# Designing a nanobody against a TonB C-terminal domain protein

The target is a TonB C-terminal domain-containing protein from the Klebsiella/Raoultella group.

Target sequence: MKIPIILLAVALAGCSARPVNTIKFPDRAYQYGVYGTVHVQYDVSNDGRIENIVVNDDDEGFFTKQIVNDMKHWRLEKGHPKKAQKLIVAFERDRVRAKGGFLEN

Starting nanobody, numbered sequentially along the chain: QVQLVESGGGLVQTGDSLRLSCAASGRTLSNSAMGWFRQAPGKERELVAAISGSGDTTYYADFAKGRFTISRDNAKNMLYLRMSSLKPEDTAVYYCAANDENVISTNREWYDYWGQGTQVTVSS

Here is the predicted structure of the unmutated complex.
């Protein structure tokens, strides 16, 4: 019983301690060696959630679904709504980098 | 089954205005992003303008800014595009499109529902 309880507590703490405002490299794009930069505009609700996502330069369609799905899980500080925030996501060979958006706050 | 039907295209002269309409049926699209795409002969289909389900957020391609206005009427399940100061390079088939994610994207592959298009021809 002790080991399962410790493992469960670590798993719960691990889940709650993870950074949540990230964007992963899409598996399909990585598998095919597809890289690129995507510009995203979004709003932040009073609730700290992401709304009104606009993606305007993912012409091959490899990145938009991953960006949208990950940003739906973003959690920002409540009570600080924002409009037309900009985010640049660079999908590179060895990493995903992001600039702007809530980090410009 | 969602169906989109465009109307309002035609032959006009440089400087004229047109209003395109898109009637949606099958279900209410008030939680769907909608947009207008266009395709000129020999070119790829490109986004002209898009609007969020609520109408609160819009996007315009650079060539449309200041000349075109996208709007929607969710009570009537309609999408509109008012085009003014038309130029010969605006000649294209204009398509209504929608997606269920309520996300605006310039990539046509993001949109699940399409109309058959309406021709707009702008003479010199």
């Amino acid at each position: 019983m002790k080991i399962p309880i410790i493992l469960l507590a670590v798993a719960l703490a691990g889940c709650s301690a993870r950074p949540v405002n990230t964007i992963k490299f899409p598996d399909r794009a990585y598998q095919y060696g597809v890289y690129g930069t995507v510009h995203v505009q979004y709003d932040v609700s009073n609730d700290g959630r992401i709304e009104n996502i606009v993606v305007n330069d993912d012409d091959e369609g490899f990145f938009t679904k991953q960006i949208v799905n990950d940003m739906k899980h973003w959690r920002l500080e409540k009570g600080h709504p924002k409009k037309a925030q900009k985010l640049i996501v660079a999908f590179e060979r060895d990493r995903v980098r992001a600039k702007g958006g809530f980090l410009e706050n | 089954q969602v169906q989109l039907v465009e109307s309002g295209g035609g032959l006009v002269q440089t400087g004229d205005s047109l209003r395109l309409s898109c009637a949606a049926s099958g279900r209410t699209l008030s939680n769907s992003a909608m947009g207008w795409f266009r395709q000129a002969p020999g070119k790829e289909r490109e986004l002209v303008a898009a609007i969020s389900g609520s109408g609160d957020t819009t996007y315009y391609a650079d060539f449309a800014k200041g000349r075109f206005t996208i709007s929607r009427d969710n009570a009537k399940n309609m999408l509109y595009l008012r085009m003014s100061s038309l130029k010969p390079e605006d000649t294209a088939v204009y398509y209504c499109a929608a997606n269920d994610e309520n996300v605006i994207s310039t990539n046509r592959e993001w949109y699940d529902y399409w109309g058959q298009g309406t021709q707009v021809t702008v003479s010199s």

All the structures and binding effects described here are computed, and none is measured.

## CDR3 at the acidic loop

Would the nanobody bind better or worse after N107D? Much better, according to the prediction. In CDR3, N107 rests against the target's D58 and hydrogen-bonds to the backbone of D58 and D59. Aspartate gives up those bonds and sits against D58 and G61, putting like charges close together, which hardly explains a gain.

The benefit may come from elsewhere. Although the binder's T57 leaves the target's N52, N102 now hydrogen-bonds to that residue, and S105 settles against the target's T64 with a hydrogen bond of its own. This design becomes the reference, the best so far and the base for further mutations.

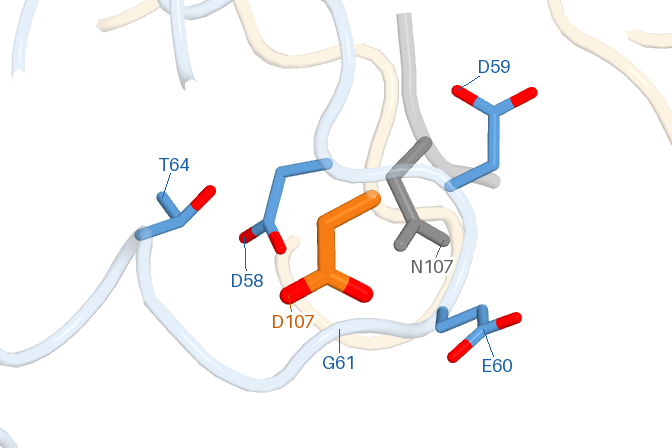
N107D beside the target's D58, D59, E60, G61 and T64, with the old side chain in gray, the new one in orange and target residues in blue. The close-ups each come from a single predicted structure, whose polar contacts are dashed; the text follows the consensus of the predictions, so the two can differ.

## CDR2 and CDR1

If we introduce G53W, should we expect the binder to improve? No, expect a steep decline. The binder's G53, in CDR2, has no steady contact with the target, and with tryptophan there the complex cannot be modelled with confidence. Replacing the smallest residue with the largest may distort the loop. We keep the glycine.

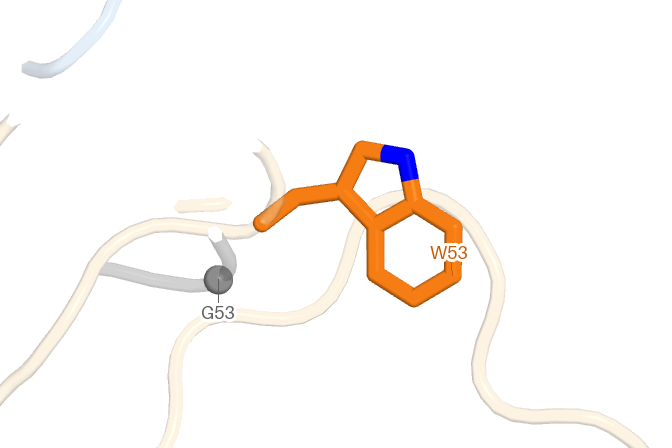
G53W, with no target residue near enough to draw.

Would N31T hurt how this binder sticks to the target? Yes, it's predicted to hurt badly. N31 lies in CDR1 and makes no lasting contact with the target, yet the threonine design has no reliable bound position. The contacts offer no explanation, and the reference stays as it is.

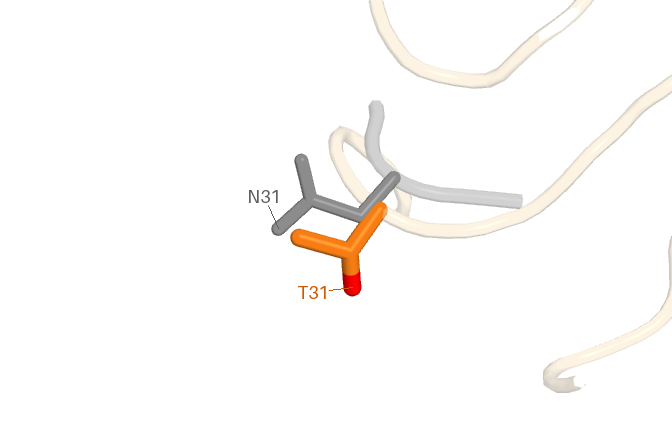
N31T, with no target residue within drawing range.

## Along the strand and helix

Is I104Y/W110M an upgrade over the reference? No, it's a large predicted downgrade. In the reference, I104 forms backbone-to-backbone hydrogen bonds with the target's I53 and V55 and leans on V54, much like an extra strand joining a sheet. W110 covers T64, K65 and V68 on a target helix.

With both changed, no convincing complex emerges. Tyrosine may suit the strand poorly, or flexible methionine may be a poor stand-in for a broad ring, but the pair doesn't tell us which. Neither is kept.

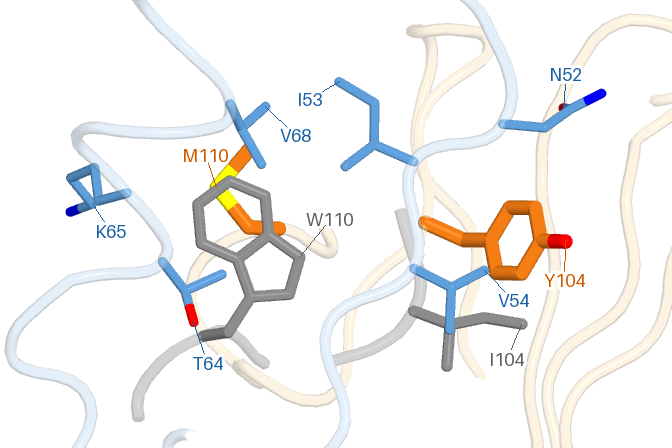
I104Y/W110M with the target's N52, I53, V54, T64, K65 and V68.

Would T28S/N99D be a step backward for this binder? No, it's a predicted step forward. Binder positions 28, in CDR1, and 99, in CDR3, have no steady target contact before or after. Losing a methyl group and adding a negative charge might alter how the loops sit, though the contacts don't reveal a cause and neither mutation can take the credit alone. Both join the reference.

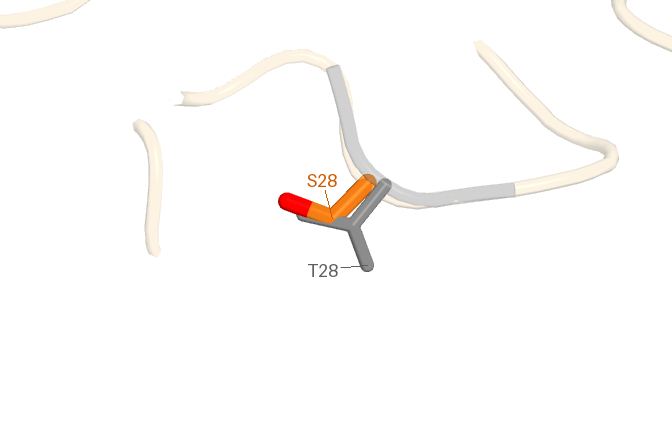
T28S, with no target residue close enough to show.

Would binding be better or worse after T106S/W110I? Far worse, the prediction suggests. T106 continues the backbone pairing with the target's V55, lies against N56, and hydrogen-bonds to D59 and the backbone of D57 and D58. Serine keeps the hydroxyl but loses the branching that favors an extended chain, while isoleucine offers the helix much less surface than W110. Either change could be why the model finds no dependable binding mode, and both are dropped.

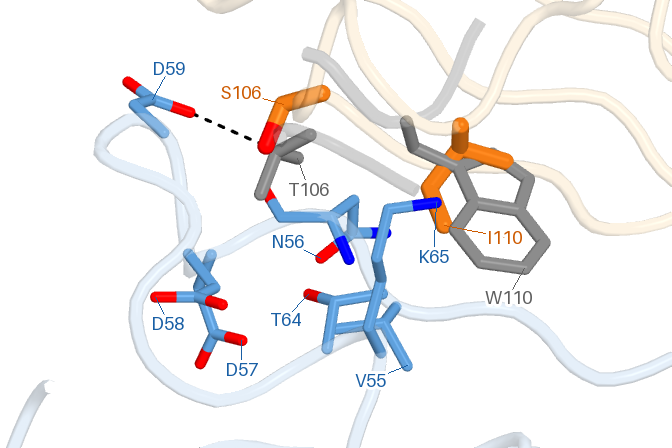
T106S/W110I with the target's V55 through D59, T64 and K65.

Should we expect an improvement from R108H/W110L? No, expect a sharp drop. The reference's R108 hydrogen-bonds to the backbone of the target's D59. Histidine is shorter and mostly uncharged, so probably less suited to this acidic loop, and leucine lacks the flat face that W110 lays on the helix. The design's placement is uncertain, and the two effects can't be separated. The reference stands.

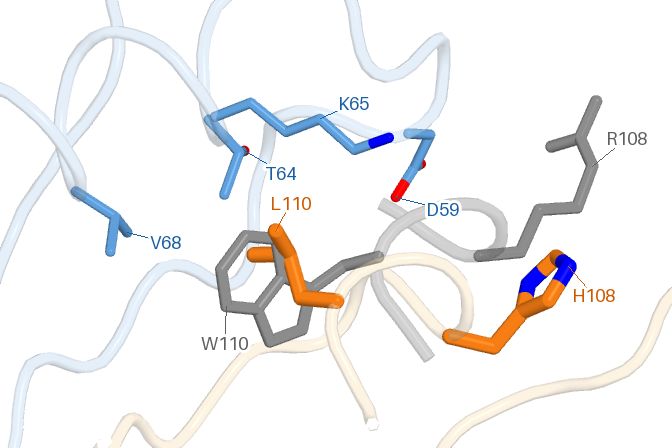
R108H/W110L with the target's D59, T64, K65 and V68.

Would I104F/T106N weaken the binder's hold? Yes, it's predicted to weaken it greatly. These mutations replace both residues that pair with the target's backbone around V55, and no trustworthy complex results. Backbone hydrogen bonds can still depend on side chains: isoleucine and threonine branch at the beta carbon and favor strand geometry, which asparagine in particular does not. That is a plausible cause, and we leave both mutations behind.

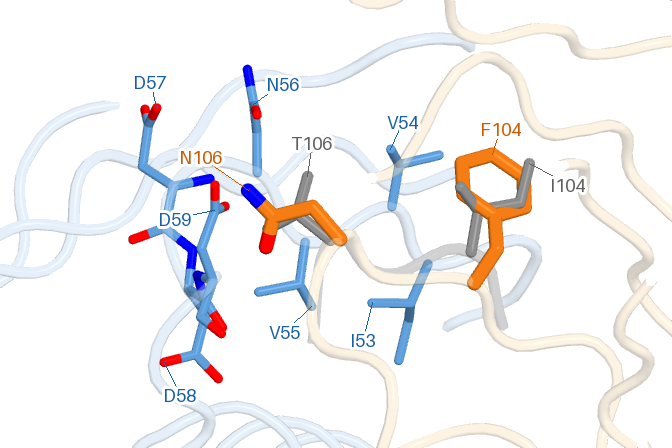
I104F/T106N laid onto the reference pose, with the target's I53 through D59.

## Around the loop contacts

Is N31T/D107S an upgrade for binding? Yes, it's a predicted upgrade. D107 sits against the target's D58, G61 and T64, with its charge close to that of D58. The smaller, neutral serine only grazes these residues and D59, plausibly easing the repulsion. R108 loses its bond to the D59 backbone, while the binder's E109 gains a salt bridge with the target's R28.

T31 has no steady target contact. The same mutation fared badly alone on an earlier reference, so its effect seems to depend on the surrounding sequence, and we can't divide the credit here. This pair goes into the new reference.

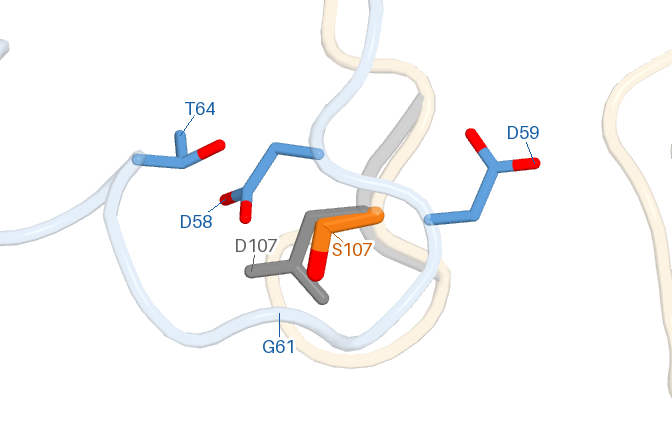
D107S beside the target's D58, D59, G61 and T64.

Would N102A be a step backward? Yes, predicted binding worsens dramatically. N102 hydrogen-bonds to the target's N52, just before the paired stretch of backbone. Alanine's methyl group cannot make a side-chain hydrogen bond, and the model no longer docks the nanobody with any certainty. This lone mutation suggests that the asparagine helps secure CDR3, so it stays.

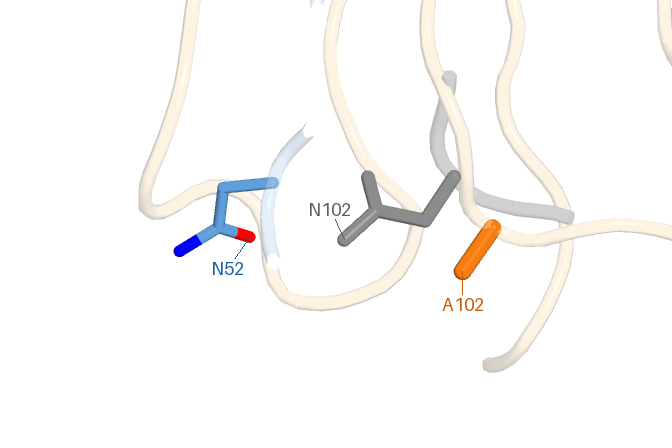
N102A beside the target's N52.

Would the nanobody do better or worse with Y59T/S105L? Much worse, by prediction. The binder's Y59, in CDR2, lies against the target's N56 and hydrogen-bonds to it, and S105 does the same with T64. Threonine probably lacks tyrosine's reach, while leucine adds bulk and removes a hydroxyl. No clear bound arrangement is found, either mutation could be responsible, and neither is carried forward.

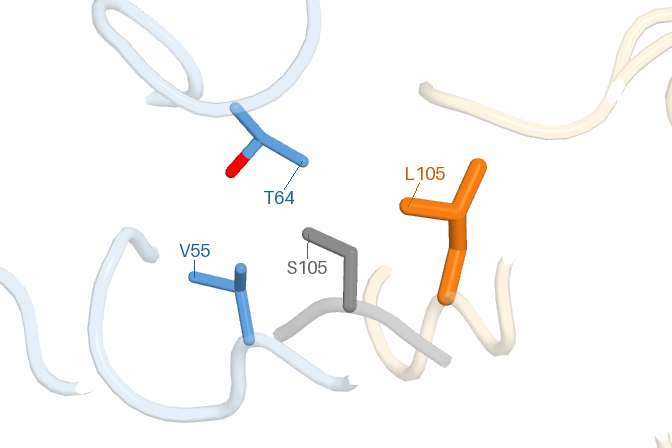
S105L with the target's V55 and T64.

If we restore the original asparagine with S107N, should the binder improve? No, expect a large decline. Where serine only brushes the acidic loop, N107 hydrogen-bonds to the backbone of the target's D58. Other contacts appear too: the binder's T57 touches N52, Y59 touches V54, and T106 hydrogen-bonds to N56.

But N102 loses its bond to the target's N52, and S105 comes away from T64, reversing the gains seen with N107D. Asparagine seems to favor a different seating of CDR3 that costs more than its new contacts provide. Serine remains.

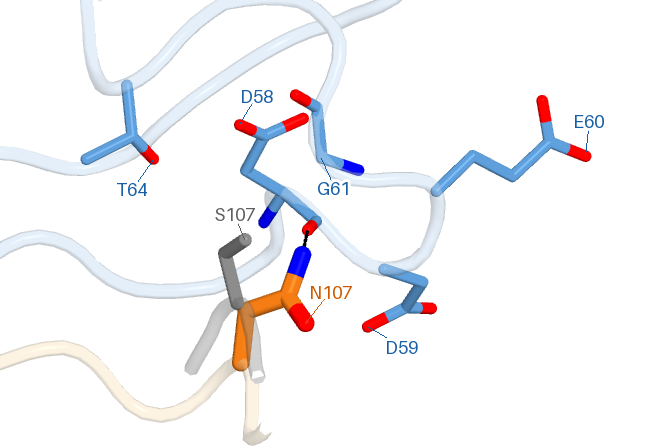
S107N beside the target's D58, D59, E60, G61 and T64.

## The helix face

Would W110Y hurt binding? Yes, it's predicted to hurt, though less severely than the double mutations involving this position. Tyrosine rests on the same target residues as tryptophan: T64, K65 and V68. Its smaller, more polar ring presumably covers that patch less well, so keeping the same neighbors need not mean an equally good fit. The reference retains W110.

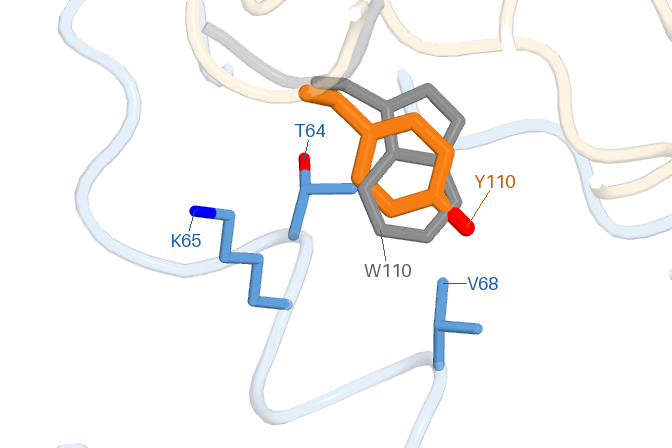
W110Y against the target's T64, K65 and V68.

Is S105V/T106S an improvement on the reference? No, it's predicted to be a major downgrade. Valine removes the hydroxyl that S105 can offer the target's T64, and serine strips a methyl from T106, which sits against N56 and bonds into the acidic loop. These small changes leave the binding mode unresolved. T106S has now appeared in two poor designs, but never alone, so its share is unknown. We keep S105 and T106.

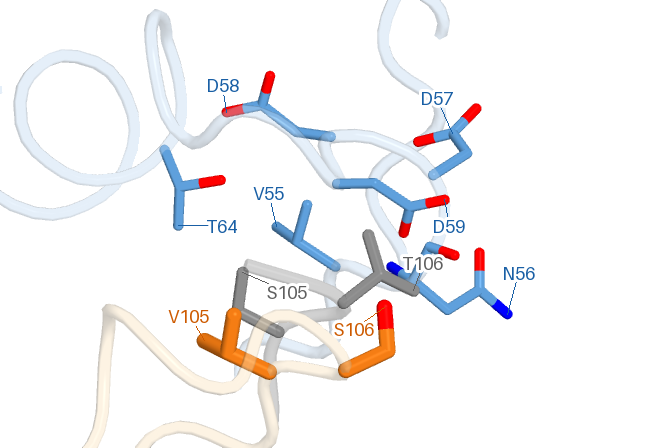
S105V/T106S with the target's V55 through D59 and T64.

## The strand and its flanking loops

Would Y59W/N102P set the binder back? Yes, predicted binding falls a long way. Tryptophan keeps an aromatic ring at binder position 59 but lacks the hydroxyl of the tyrosine that bonds to the target's N56. Proline removes the amide at the position that engages the target's N52, and it constrains the backbone. The complex is too uncertain to interpret. Given the N102A result, proline alone might be enough, so we learn little about tryptophan and adopt neither.

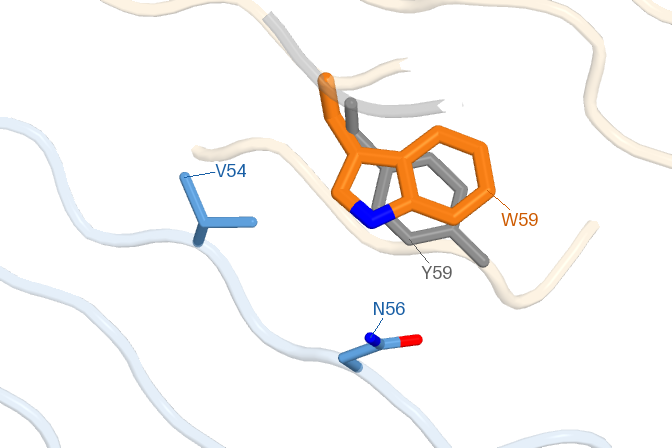
Y59W with the target's V54 and N56.

Would binding be better or worse after N102T? Considerably worse, the model says. Threonine can form hydrogen bonds, yet it yields no credible complex in place of the asparagine that bonds to the target's N52. Taken with alanine, this suggests that the position needs the reach and geometry of the amide, or asparagine's backbone preferences, beyond simple polarity. N102 stays.

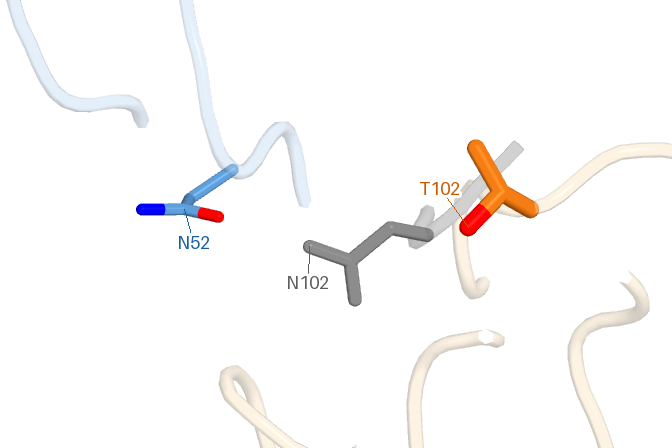
N102T beside the target's N52.

Should we expect the binder to gain from I104W/S107N? No, expect a heavy loss. Tryptophan puts a large ring where I104 lies against the target's V54, and asparagine replaces the light touch of S107 on the acidic loop. The nanobody finds no well-defined position. Since S107N is already very unfavorable alone, we can't judge the tryptophan separately, and the reference is unchanged.

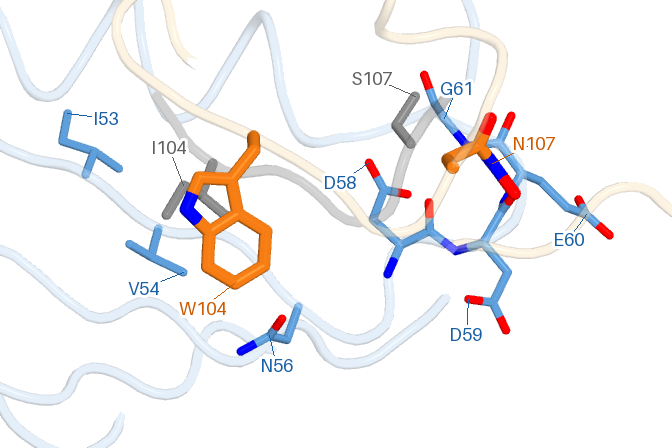
I104W/S107N with the target's I53, V54, N56 and D58 through G61.

Would I104S/S107D harm binding? Yes, it's predicted to do serious harm. Serine removes most of the hydrophobic side chain that meets the target's V54, and aspartate brings a negative charge back toward D58. No reliable complex is obtained. Earlier references accommodated D107, which casts suspicion on I104S without isolating it. Both mutations are discarded.

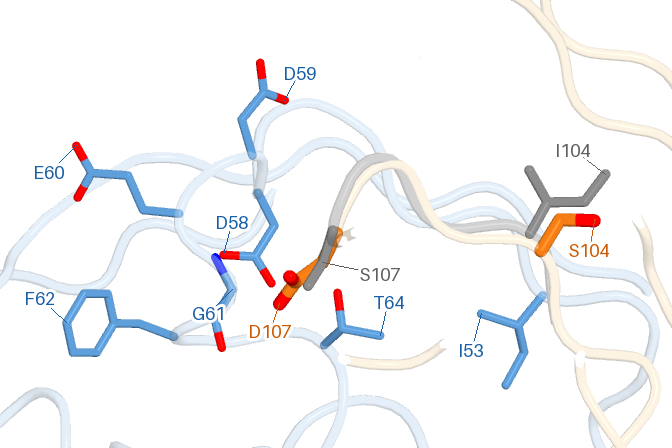
I104S/S107D laid onto the reference pose, with the target's I53, D58 through F62, and T64.

Is S105D/R108K an upgrade over the reference? No, it's a steep predicted downgrade. Aspartate replaces the small, neutral S105 against the target's T64, adding negative charge not far from the acidic loop. R108 now only skims the target's D59, and lysine preserves its charge. That makes S105D the likelier cause, but the bound structure is too uncertain to confirm it. The reference holds.

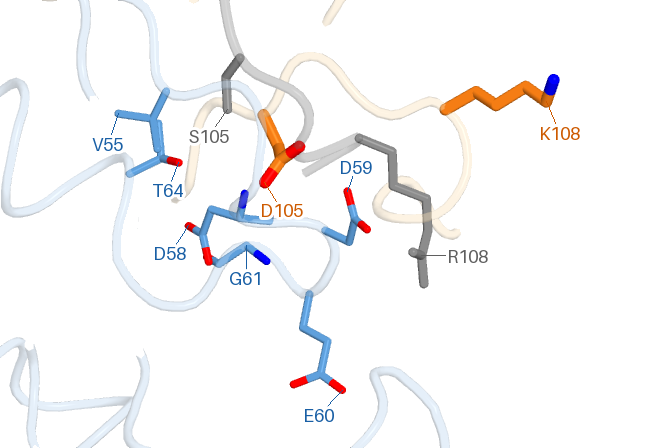
S105D/R108K with the target's V55, D58 through G61, and T64.

## What this target wants from a binder

The best design overall carries T28S/N31T/N99D/N107S. It is predicted to bind far better than the starting nanobody, with a confidently modelled interface.

Final sequence: QVQLVESGGGLVQTGDSLRLSCAASGRSLSTSAMGWFRQAPGKERELVAAISGSGDTTYYADFAKGRFTISRDNAKNMLYLRMSSLKPEDTAVYYCAADDENVISTSREWYDYWGQGTQVTVSS

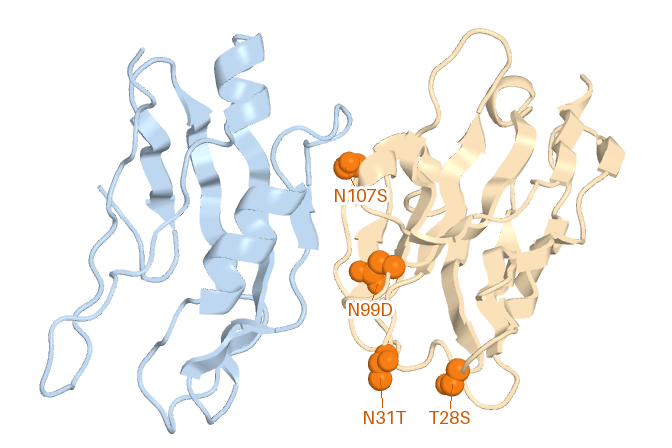
The whole final complex, with the target in pale blue, the binder in pale orange and side chains that differ from the start as orange spheres.

The predictions favor a CDR3 that pairs its backbone with the target's I53 and V55, using beta-branched I104 and T106. Around that pairing, they favor asparagine at binder position 102 for the target's N52, a small hydroxyl side chain at 105 for T64, and tyrosine at 59 for N56. The case for N102 rests on single mutations, whereas positions 59, 104, 105 and 106 were changed only in pairs.

On the target's helix, the preferred cover for T64, K65 and V68 is the broad ring of W110. The binder's V103 adds hydrophobic contact with I53 and V68, and E101 and E109 form salt bridges with the target's K72 and R28, though these binder residues were never varied.

Beside the acidic loop, the best design has a small, neutral serine at 107. Aspartate also does well there, while asparagine is the residue to avoid, apparently because it comes at the expense of the N102 and S105 contacts. The predictions also argue against shrinking W110, replacing N102 or putting tryptophan at binder position 53. Even mutations with no steady target contact can shift predicted binding in either direction, so each needs judging in the sequence that will carry it.